# A review of nanobody substitutions against a bacterial avidin family protein

A tryptophan, set on a strand in the company of phenylalanines and a valine, is the most distinctive residue of this site on a bacterial avidin family protein. The binder is a 124-residue nanobody (VHH). All structures and binding effects here are computed, not measured, and may be mistaken.

Target sequence: MWVGTWHNQYGSRLTITDESDHRIQGSFRTALGDSAFAGEEAEISGIHQGECITFNFSTSSATGESICSFTGLLREGKLQTLWHVVSDSAVKPPAPGEQAQLMKLPWAHAVLTNADTFTRDS

Starting nanobody: EVQLLESGGGEVQPGGSLRLSCAASGFTVSTHRVSWYRQAPGKQREWVSYIDKSGDTEYAESVKGRFTISRDNAKNTLYLQMSSLRAEDTAVYYCAKLRSSVRNMILREEDFVWGQGTLVTVKP

Predicted structure:
């Protein structure tokens, strides 16, 4: 049901390699080809129950550390998800002659939420 | 300023072919991943294909074997050769490039620079 390769509406790839014991394992590879994330695959883990699923991954880069989580429902061959990204910090734009700095985010600015739809590759 | 301008859309019969072009300015297509997307009436915009700076390509399953993405580095132009067109390929086609200020691996519409789009209509 879950094992296989999926792509979201942006072309990011979700690869699920194991669904045993109501668990999810695999990887996520962003469609970002031009950034520090280019070519990176993040390990995902999560759980499933019926046609409900959740999975997460973490990132660590020059832009800070974050956790990305997805909760979704499989209907009519589409995995419809809501996701949250919580970020520990963000890069503060530097003043002239200064290096960029990571600044801790207050809760009010730490979370982004939106929706992704994944379609299974054949 | 990064700009993308699509052209080459039009009406075509089922089984026909079209070649879409995306003229880019403000960046070099050969050093970036550039992509095609499409949006059918009443539907979410969906990914079609990308070409990496290395020249590697990927395609959405619905278009594999029928569409070919390519680029002409001398003209700084991205192409989409579409063949064996079907009614479900009717959409506005967009080319896209990632903005330079992306914060994480999760994408949103605002993370991209989009072209204005070119309409492809496959007659019933």
């Amino acid at each position: 049901m879950w094992v296989g390769t999926w792509h979201n509406q942006y072309g990011s790839r979700l690869t699920i390699t194991d669904e045993s014991d109501h668990r999810i394992q695999g990887s996520f590879r962003t469609a970002l080809g031009d950034s520090a994330f280019a070519g990176e695959e993040a390990e995902i883990s999560g759980i499933h129950q019926g046609e409900c699923i959740t999975f997460n991954f973490s990132t660590s880069s020059a832009t800070g550390e974050s956790i990305c989580s997805f909760t979704g429902l499989l209907r009519e061959g589409k995995l419809q998800t809501l996701w949250h990204v919580v970020s520990d910090s963000a890069v503060k734009p530097p003043a002239p002659g200064e290096q960029a700095q990571l600044m801790k985010l207050p809760w009010a600015h730490a979370v982004l939420t939106n929706a992704d739809t994944f379609t299974r590759d054949s | 300023e990064v700009q993308l301008l699509e052209s080459g859309g039009g009406e075509v019969q089922p089984g026909g072919s079209l070649r879409l072009s995306c003229a880019a300015s403000g960046f070099t297509v050969s050093t970036h991943r550039v992509s095609w997307y499409r949006q059918a009436p009443g539907k979410q915009r969906e990914w079609v294909s990308y070409i990496d700076k290395s020249g590697d390509t990927e395609y959405a399953e619905s278009v594999k074997g029928r569409f070919t993405i390519s680029r002409d580095n001398a003209k700084n132009t991205l192409y989409l050769q579409m063949s064996s067109l079907r009614a479900e390929d009717t959409a506005v086609y967009y080319c896209a490039k990632l903005r330079s200020s992306v914060r994480n691996m999760i994408l949103r519409e605002e993370d991209f620079v989009w072209g204005q789009g070119t309409l492809v209509t496959v007659k019933p």

Numbering is sequential along each chain and follows no antibody scheme. In the starting design, which is the first running best, the binder's CDR3 reaches that tryptophan, target W83, while CDR1 lies along the target's A31 to D34 loop.

## Design 1: H to Y at position 32

Binder H32, in CDR1, rests against target D34. With Y in its place, the binder is predicted to bind about as strongly as the running best.

The new ring also rests against target D34, so either side chain seems able to supply this contact. The substitution is not carried forward.

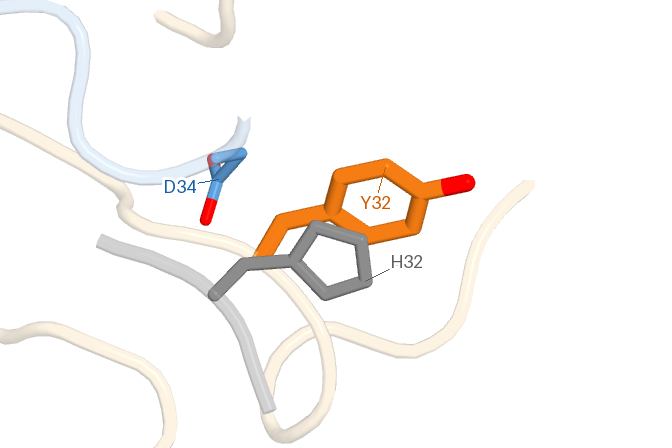
H to Y at binder position 32 beside target D34, with the old side chain gray, the new one orange and the target blue. These views use one predicted model apiece and draw its polar contacts as dashes; the description keeps to bonds found in a majority of the models.

## Design 2: T to V at position 31 and R to G at position 108

Binder T31, in CDR1, only grazes target D34, while R108, in CDR3, lies against target W83. Per the model, the pair of substitutions probably lowers affinity for the target.

No reliable structure emerges for this complex. Glycine removes the side chain that meets the tryptophan and may loosen CDR3, but the two substitutions cannot be judged separately. Neither is kept.

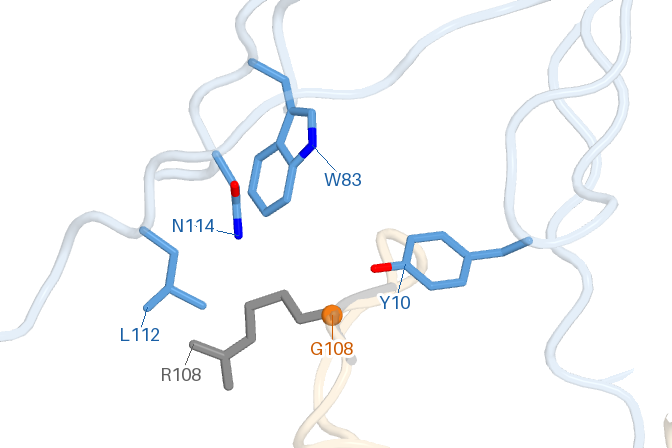
R to G at binder position 108, with target Y10, W83, L112 and N114.

## Design 3: L to V at position 98

Binder L98, early in CDR3, touches target L32. With V in its place, predicted binding to the target is enhanced.

V98 still meets target L32. Further along the loop, binder R103 gains contact with target T63 and binder R108 with target L112, while binder M105 loses target F28. Binder R33 also comes near the like-charged target R29. The shorter, branched side chain may let CDR3 settle more favorably while preserving the hydrophobic contact. This design becomes the running best.

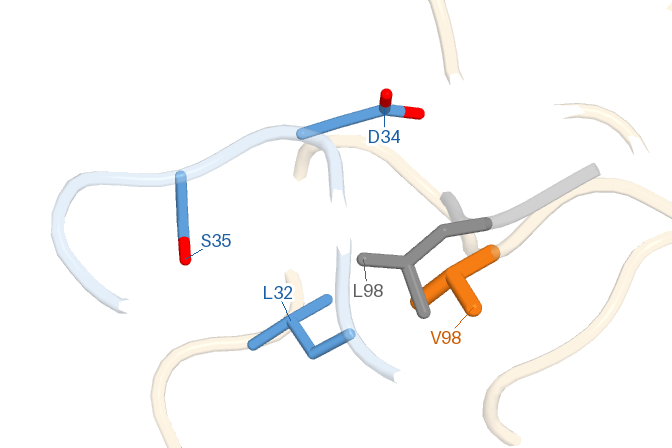
L to V at binder position 98, with target L32, D34 and S35.

## Design 4: T to R at position 31 and R to L at position 33

Binder T31 has only glancing contact with target D34. Binder R33 lies against target A31 and G33, near target R29; it hydrogen bonds to the A31 backbone and, through its own backbone, to D34. With the running best as the baseline, these substitutions sharply lower predicted affinity.

R31 hardly reaches the target. L33 keeps the packing and the bond to target D34, but cannot donate the side-chain hydrogen bond to A31. Elsewhere, binder H32 and Y50 gain contacts, while binder Y37 loses its bond to target Y10, and binder Q44 and R103 lose contacts too. The missing arginine bond is a plausible cause, though R31 may contribute. Both substitutions are dropped.

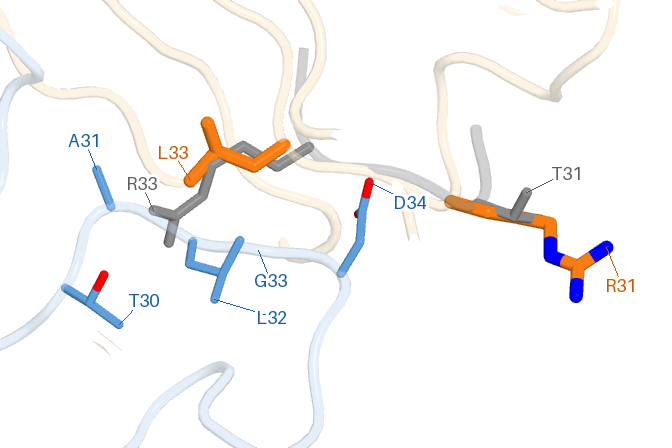
R to L at binder position 33 and T to R at position 31, with target T30, A31, L32, G33 and D34.

## Design 5: L to I at position 107

Binder L107, in CDR3, sits among the target loop residues Y10, A31 and L32. The I variant, set against the running best, is predicted to be a weaker binder.

I107 touches the same residues and binder M105 regains target F28, but binder F112 parts from target Y10 and binder R103 from target T63. Branching closer to the backbone may shift the loop, which suggests that shape matters here as well as hydrophobicity. L107 stays.

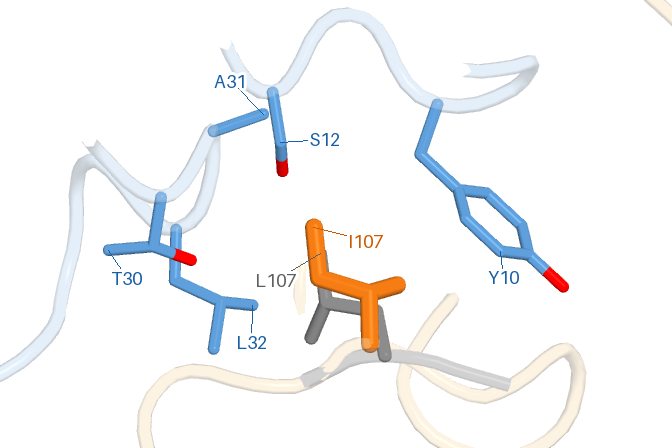
L to I at binder position 107, with target Y10, S12, T30, A31 and L32.

## Design 6: R to Q at position 33 and F to K at position 112

Binder R33 hydrogen bonds to the target's A31 to D34 loop, and binder F112, late in CDR3, leans on target Y10. Evaluated with both substitutions, the binder is expected to bind far more weakly than the running best.

The modelled placement is too uncertain to read contacts from. Glutamine has less reach than arginine, and lysine puts a charge where aromatic rings met, so either could be responsible. The running best is unchanged.

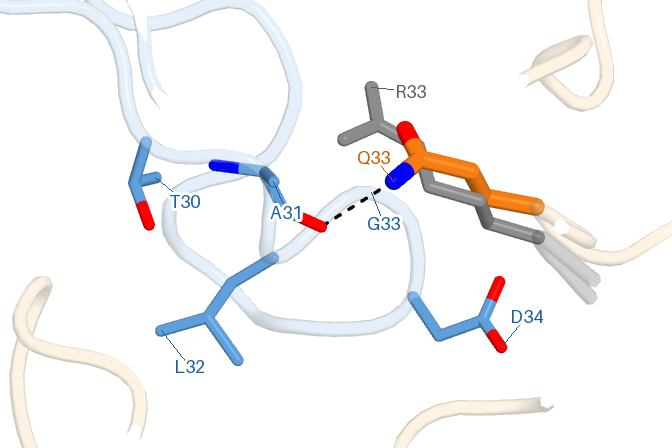
R to Q at binder position 33, with target T30, A31, L32, G33 and D34.

## Design 7: R to M at position 33 and K to R at position 97

The side chain of binder R33 bonds to the target A31 backbone, whereas binder K97, at the base of CDR3, has no consistent target contact. Per the model, these substitutions probably reduce affinity.

M33 retains the packing on target A31 and G33 and the backbone bond to D34, but lacks the bond to A31. R97 just brushes target D34. Binder R103 and M105 gain interactions, and binder Q44 loses target Q9. The lost bond echoes design 4, although position 33 again does not change alone. Neither substitution is retained.

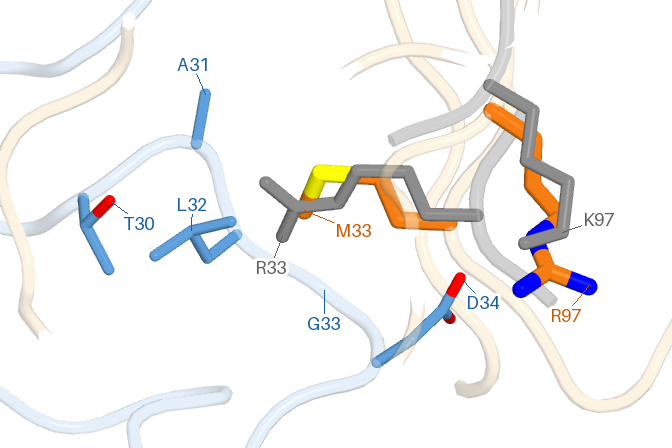
R to M at binder position 33 and K to R at position 97, with target T30, A31, L32, G33 and D34.

## Design 8: H to Y at position 32 and K to H at position 97

In the running best, binder H32 only skims target D34, and binder K97 makes no lasting contact. With both substitutions applied, predicted binding is reduced.

Y32 lies against target D34, and H97 has no steady partner on the target. Binder M105 picks up target F28 as binder R103 leaves target T63. Since Y32 makes little difference in the starting design, suspicion falls on H97, but the contacts do not explain the loss. The pair is set aside.

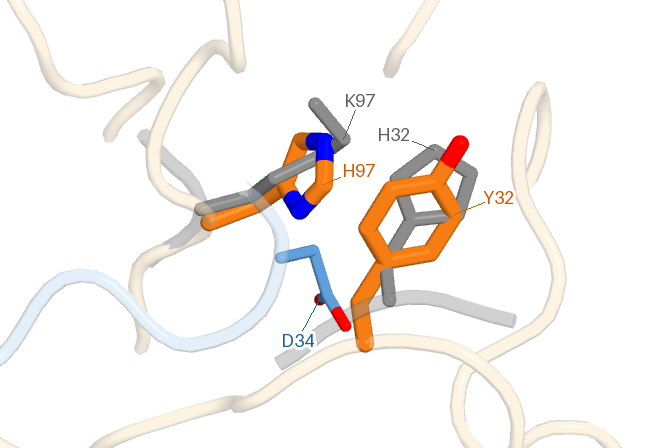
H to Y at binder position 32 and K to H at position 97, with target D34.

## Design 9: L to W at position 107

Binder L107 fits against target Y10, A31 and L32. With the running best as the baseline, W at this position greatly lowers computed affinity.

The prediction settles on no dependable arrangement of the complex. The indole is probably too bulky for the space between these target loops. L107 is retained.

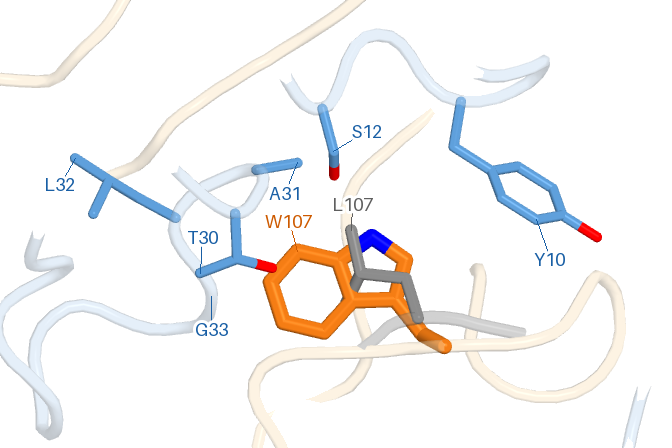
L to W at binder position 107, with target Y10, S12, T30, A31, L32 and G33.

## Design 10: R to K at position 103 and I to L at position 106

In CDR3, binder R103 touches target T63, and binder I106 occupies a hydrophobic pocket formed by target F57, C68, F70, W83 and V85. The double variant, set against the running best, is predicted to be a stronger binder.

Both new residues keep those contacts, and L106 adds target F28. Binder R108 gains target N114. Binder R33 is no longer close to the like-charged target R29, though it loses packing on A31, and binder E58 loses a hydrogen bond to target H7. Leucine may fit the aromatic pocket better, but its effect cannot be separated from that of K103. Both join V98 in the new running best.

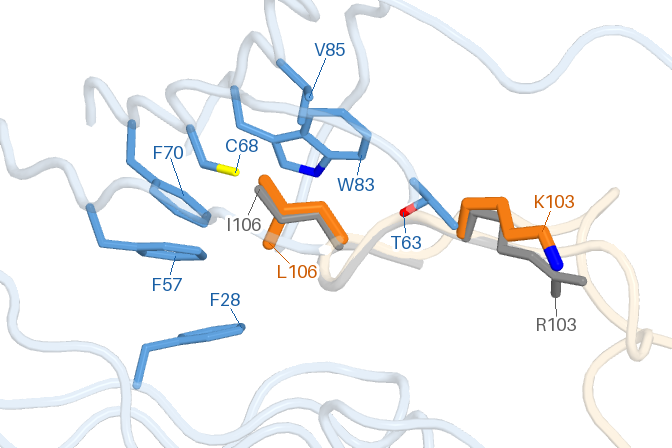
I to L at binder position 106 and R to K at position 103, with target F28, F57, T63, C68, F70, W83 and V85.

## Design 11: R to N at position 108

Binder R108 now lies across target W83, L112 and N114. Evaluated with N here, the binder is predicted to bind more weakly than the running best.

N108 keeps target W83 and N114 and even hydrogen bonds to the latter, but it loses L112. Binder K103 also leaves target T63. The new bond apparently does not make up for arginine's length or charge, and R108 stays.

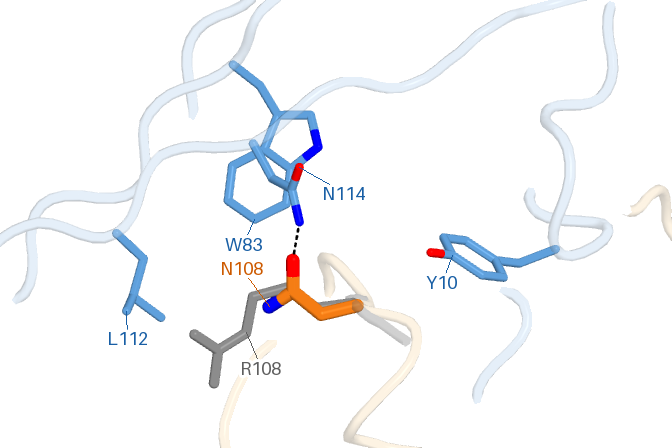
R to N at binder position 108, with target Y10, W83, L112 and N114.

## Design 12: M to S at position 105

Binder M105, in CDR3, nestles against target T30, F37, F57 and T59, and its backbone hydrogen bonds to T30. Per the model, S probably lowers affinity by a wide margin.

S105 holds only target T30, with the backbone bond intact. Binder E58 regains its bond to target H7, and binder K103 loses target T63. A small polar side chain likely leaves the space beside the phenylalanines unfilled. M105 is kept.

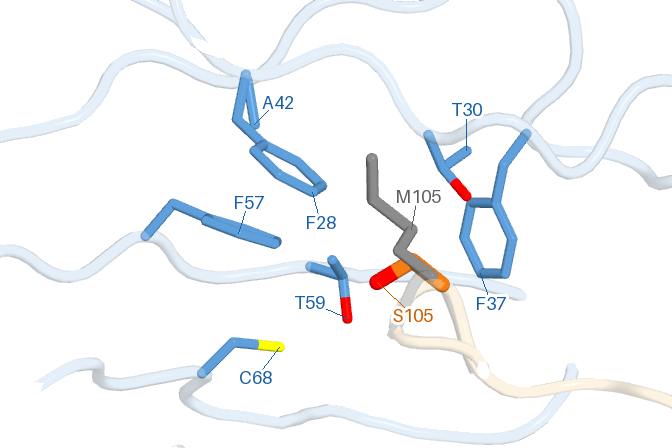
M to S at binder position 105, with target F28, T30, F37, A42, F57, T59 and C68.

## Design 13: R to A at position 108

Binder R108 spans target W83, L112 and N114. With A in its place, modelled binding is reduced.

A108 makes only faint contact with target Y10 and N114, and binder K103 again loses target T63. As with asparagine, a short, neutral side chain seems unable to cover this strand surface. The substitution is not adopted.

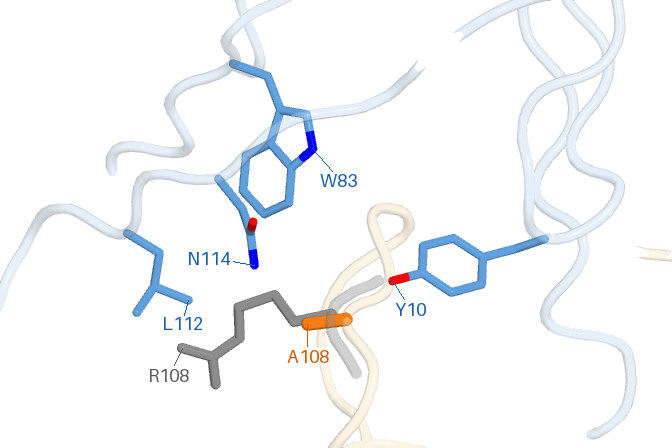
R to A at binder position 108, with target Y10, W83, L112 and N114.

## Design 14: M to S at position 105 and L to F at position 107

Binder M105 contacts target T30, F37, F57 and T59, while binder L107 meets target Y10 and A31. This variant, set against the running best, is predicted to be a much weaker binder.

No trustworthy binding geometry results. S105 alone causes a large predicted loss in design 12, so the share due to F107 is unknown, although its ring could crowd the target loops. Neither goes forward.

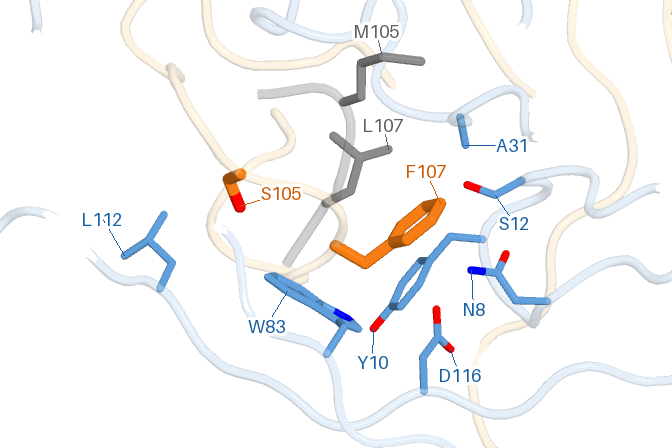
L to F at binder position 107 and M to S at position 105, with target N8, Y10, S12, A31, W83, L112 and D116.

## Design 15: Y to W at position 50

Binder Y50, in CDR2, scarcely reaches target R29. Evaluated with W here, the binder is predicted to bind more strongly than the running best.

W50 has similarly marginal contact with target R29, and binder D52 comes near the like-charged target D34. These contacts do not account for the gain, though the larger ring might support neighboring binder residues. W50 enters the running best.

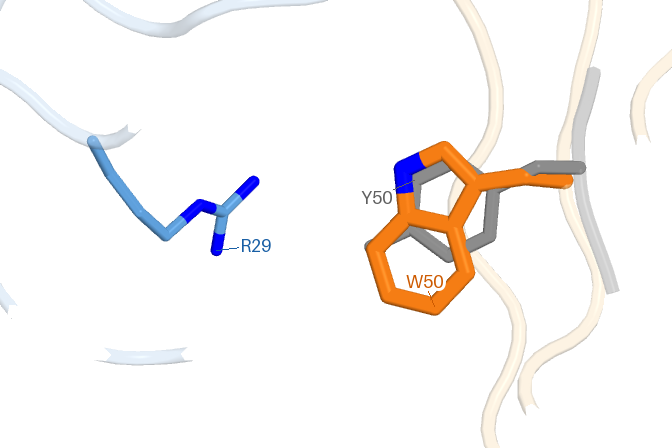
Y to W at binder position 50, with target R29.

## Design 16: R to D at position 108 and F to I at position 112

Binder R108 rests on target W83 and N114, and binder F112 on target Y10. With the running best as the baseline, the substitutions steeply lower predicted affinity.

D108 loses target W83 and only grazes Y10 and N114, while I112 still touches target Y10. Binder N104 gains target V85, and binder D52 is no longer near target D34. The lost tryptophan contact fits the pattern for short residues at 108, but the reversed charge or the missing ring at 112 may add to the cost. Both substitutions are discarded.

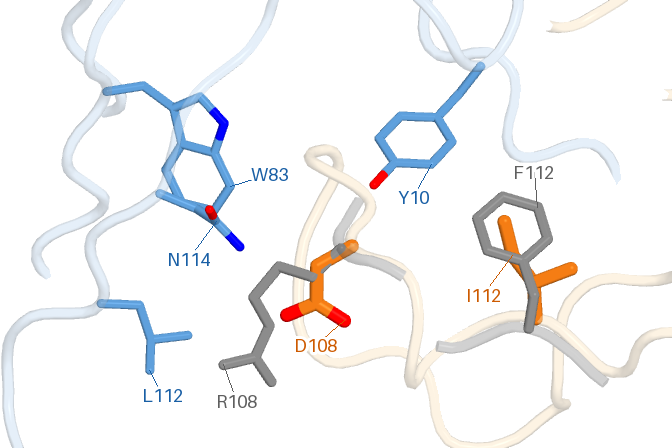
R to D at binder position 108 and F to I at position 112, with target Y10, W83, L112 and N114.

## The resulting nanobody

The overall best is design 15, which carries Y to W at position 50, L to V at position 98, R to K at position 103 and I to L at position 106. It is predicted to bind far better than the start, and its interface is modelled with confidence.

Final nanobody: EVQLLESGGGEVQPGGSLRLSCAASGFTVSTHRVSWYRQAPGKQREWVSWIDKSGDTEYAESVKGRFTISRDNAKNTLYLQMSSLRAEDTAVYYCAKVRSSVKNMLLREEDFVWGQGTLVTVKP

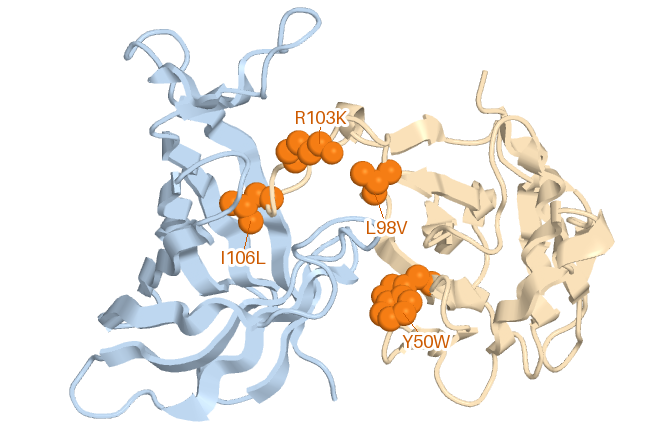
The whole final complex, with the target pale blue, the binder pale orange and the side chains that differ from the start as orange spheres.

## What this target wants from a binder

The predictions favor a CDR3 with closely fitted hydrophobic side chains. Binder M105 and L106 fill the pocket lined by target F28, F37, F57, F70 and W83, and binder L107 sits between target Y10 and L32. At binder position 108, the long arginine lying on target W83 and N114 does better than N or A. V98 and W50 are each favored individually, whereas K103 and L106 are supported only as a pair.

Around this core, the predictions favor keeping binder R33 for its bond to the target A31 backbone, F112 against target Y10, and K97, although all three are changed only alongside other residues. Binder Y37, Q44, W47 and E109 engage the target's Q9 and Y10 loop and remain untested.

The changes to avoid, as modelled, are a small polar residue at 105, extra bulk or branching near the backbone at 107, and a short side chain at 108.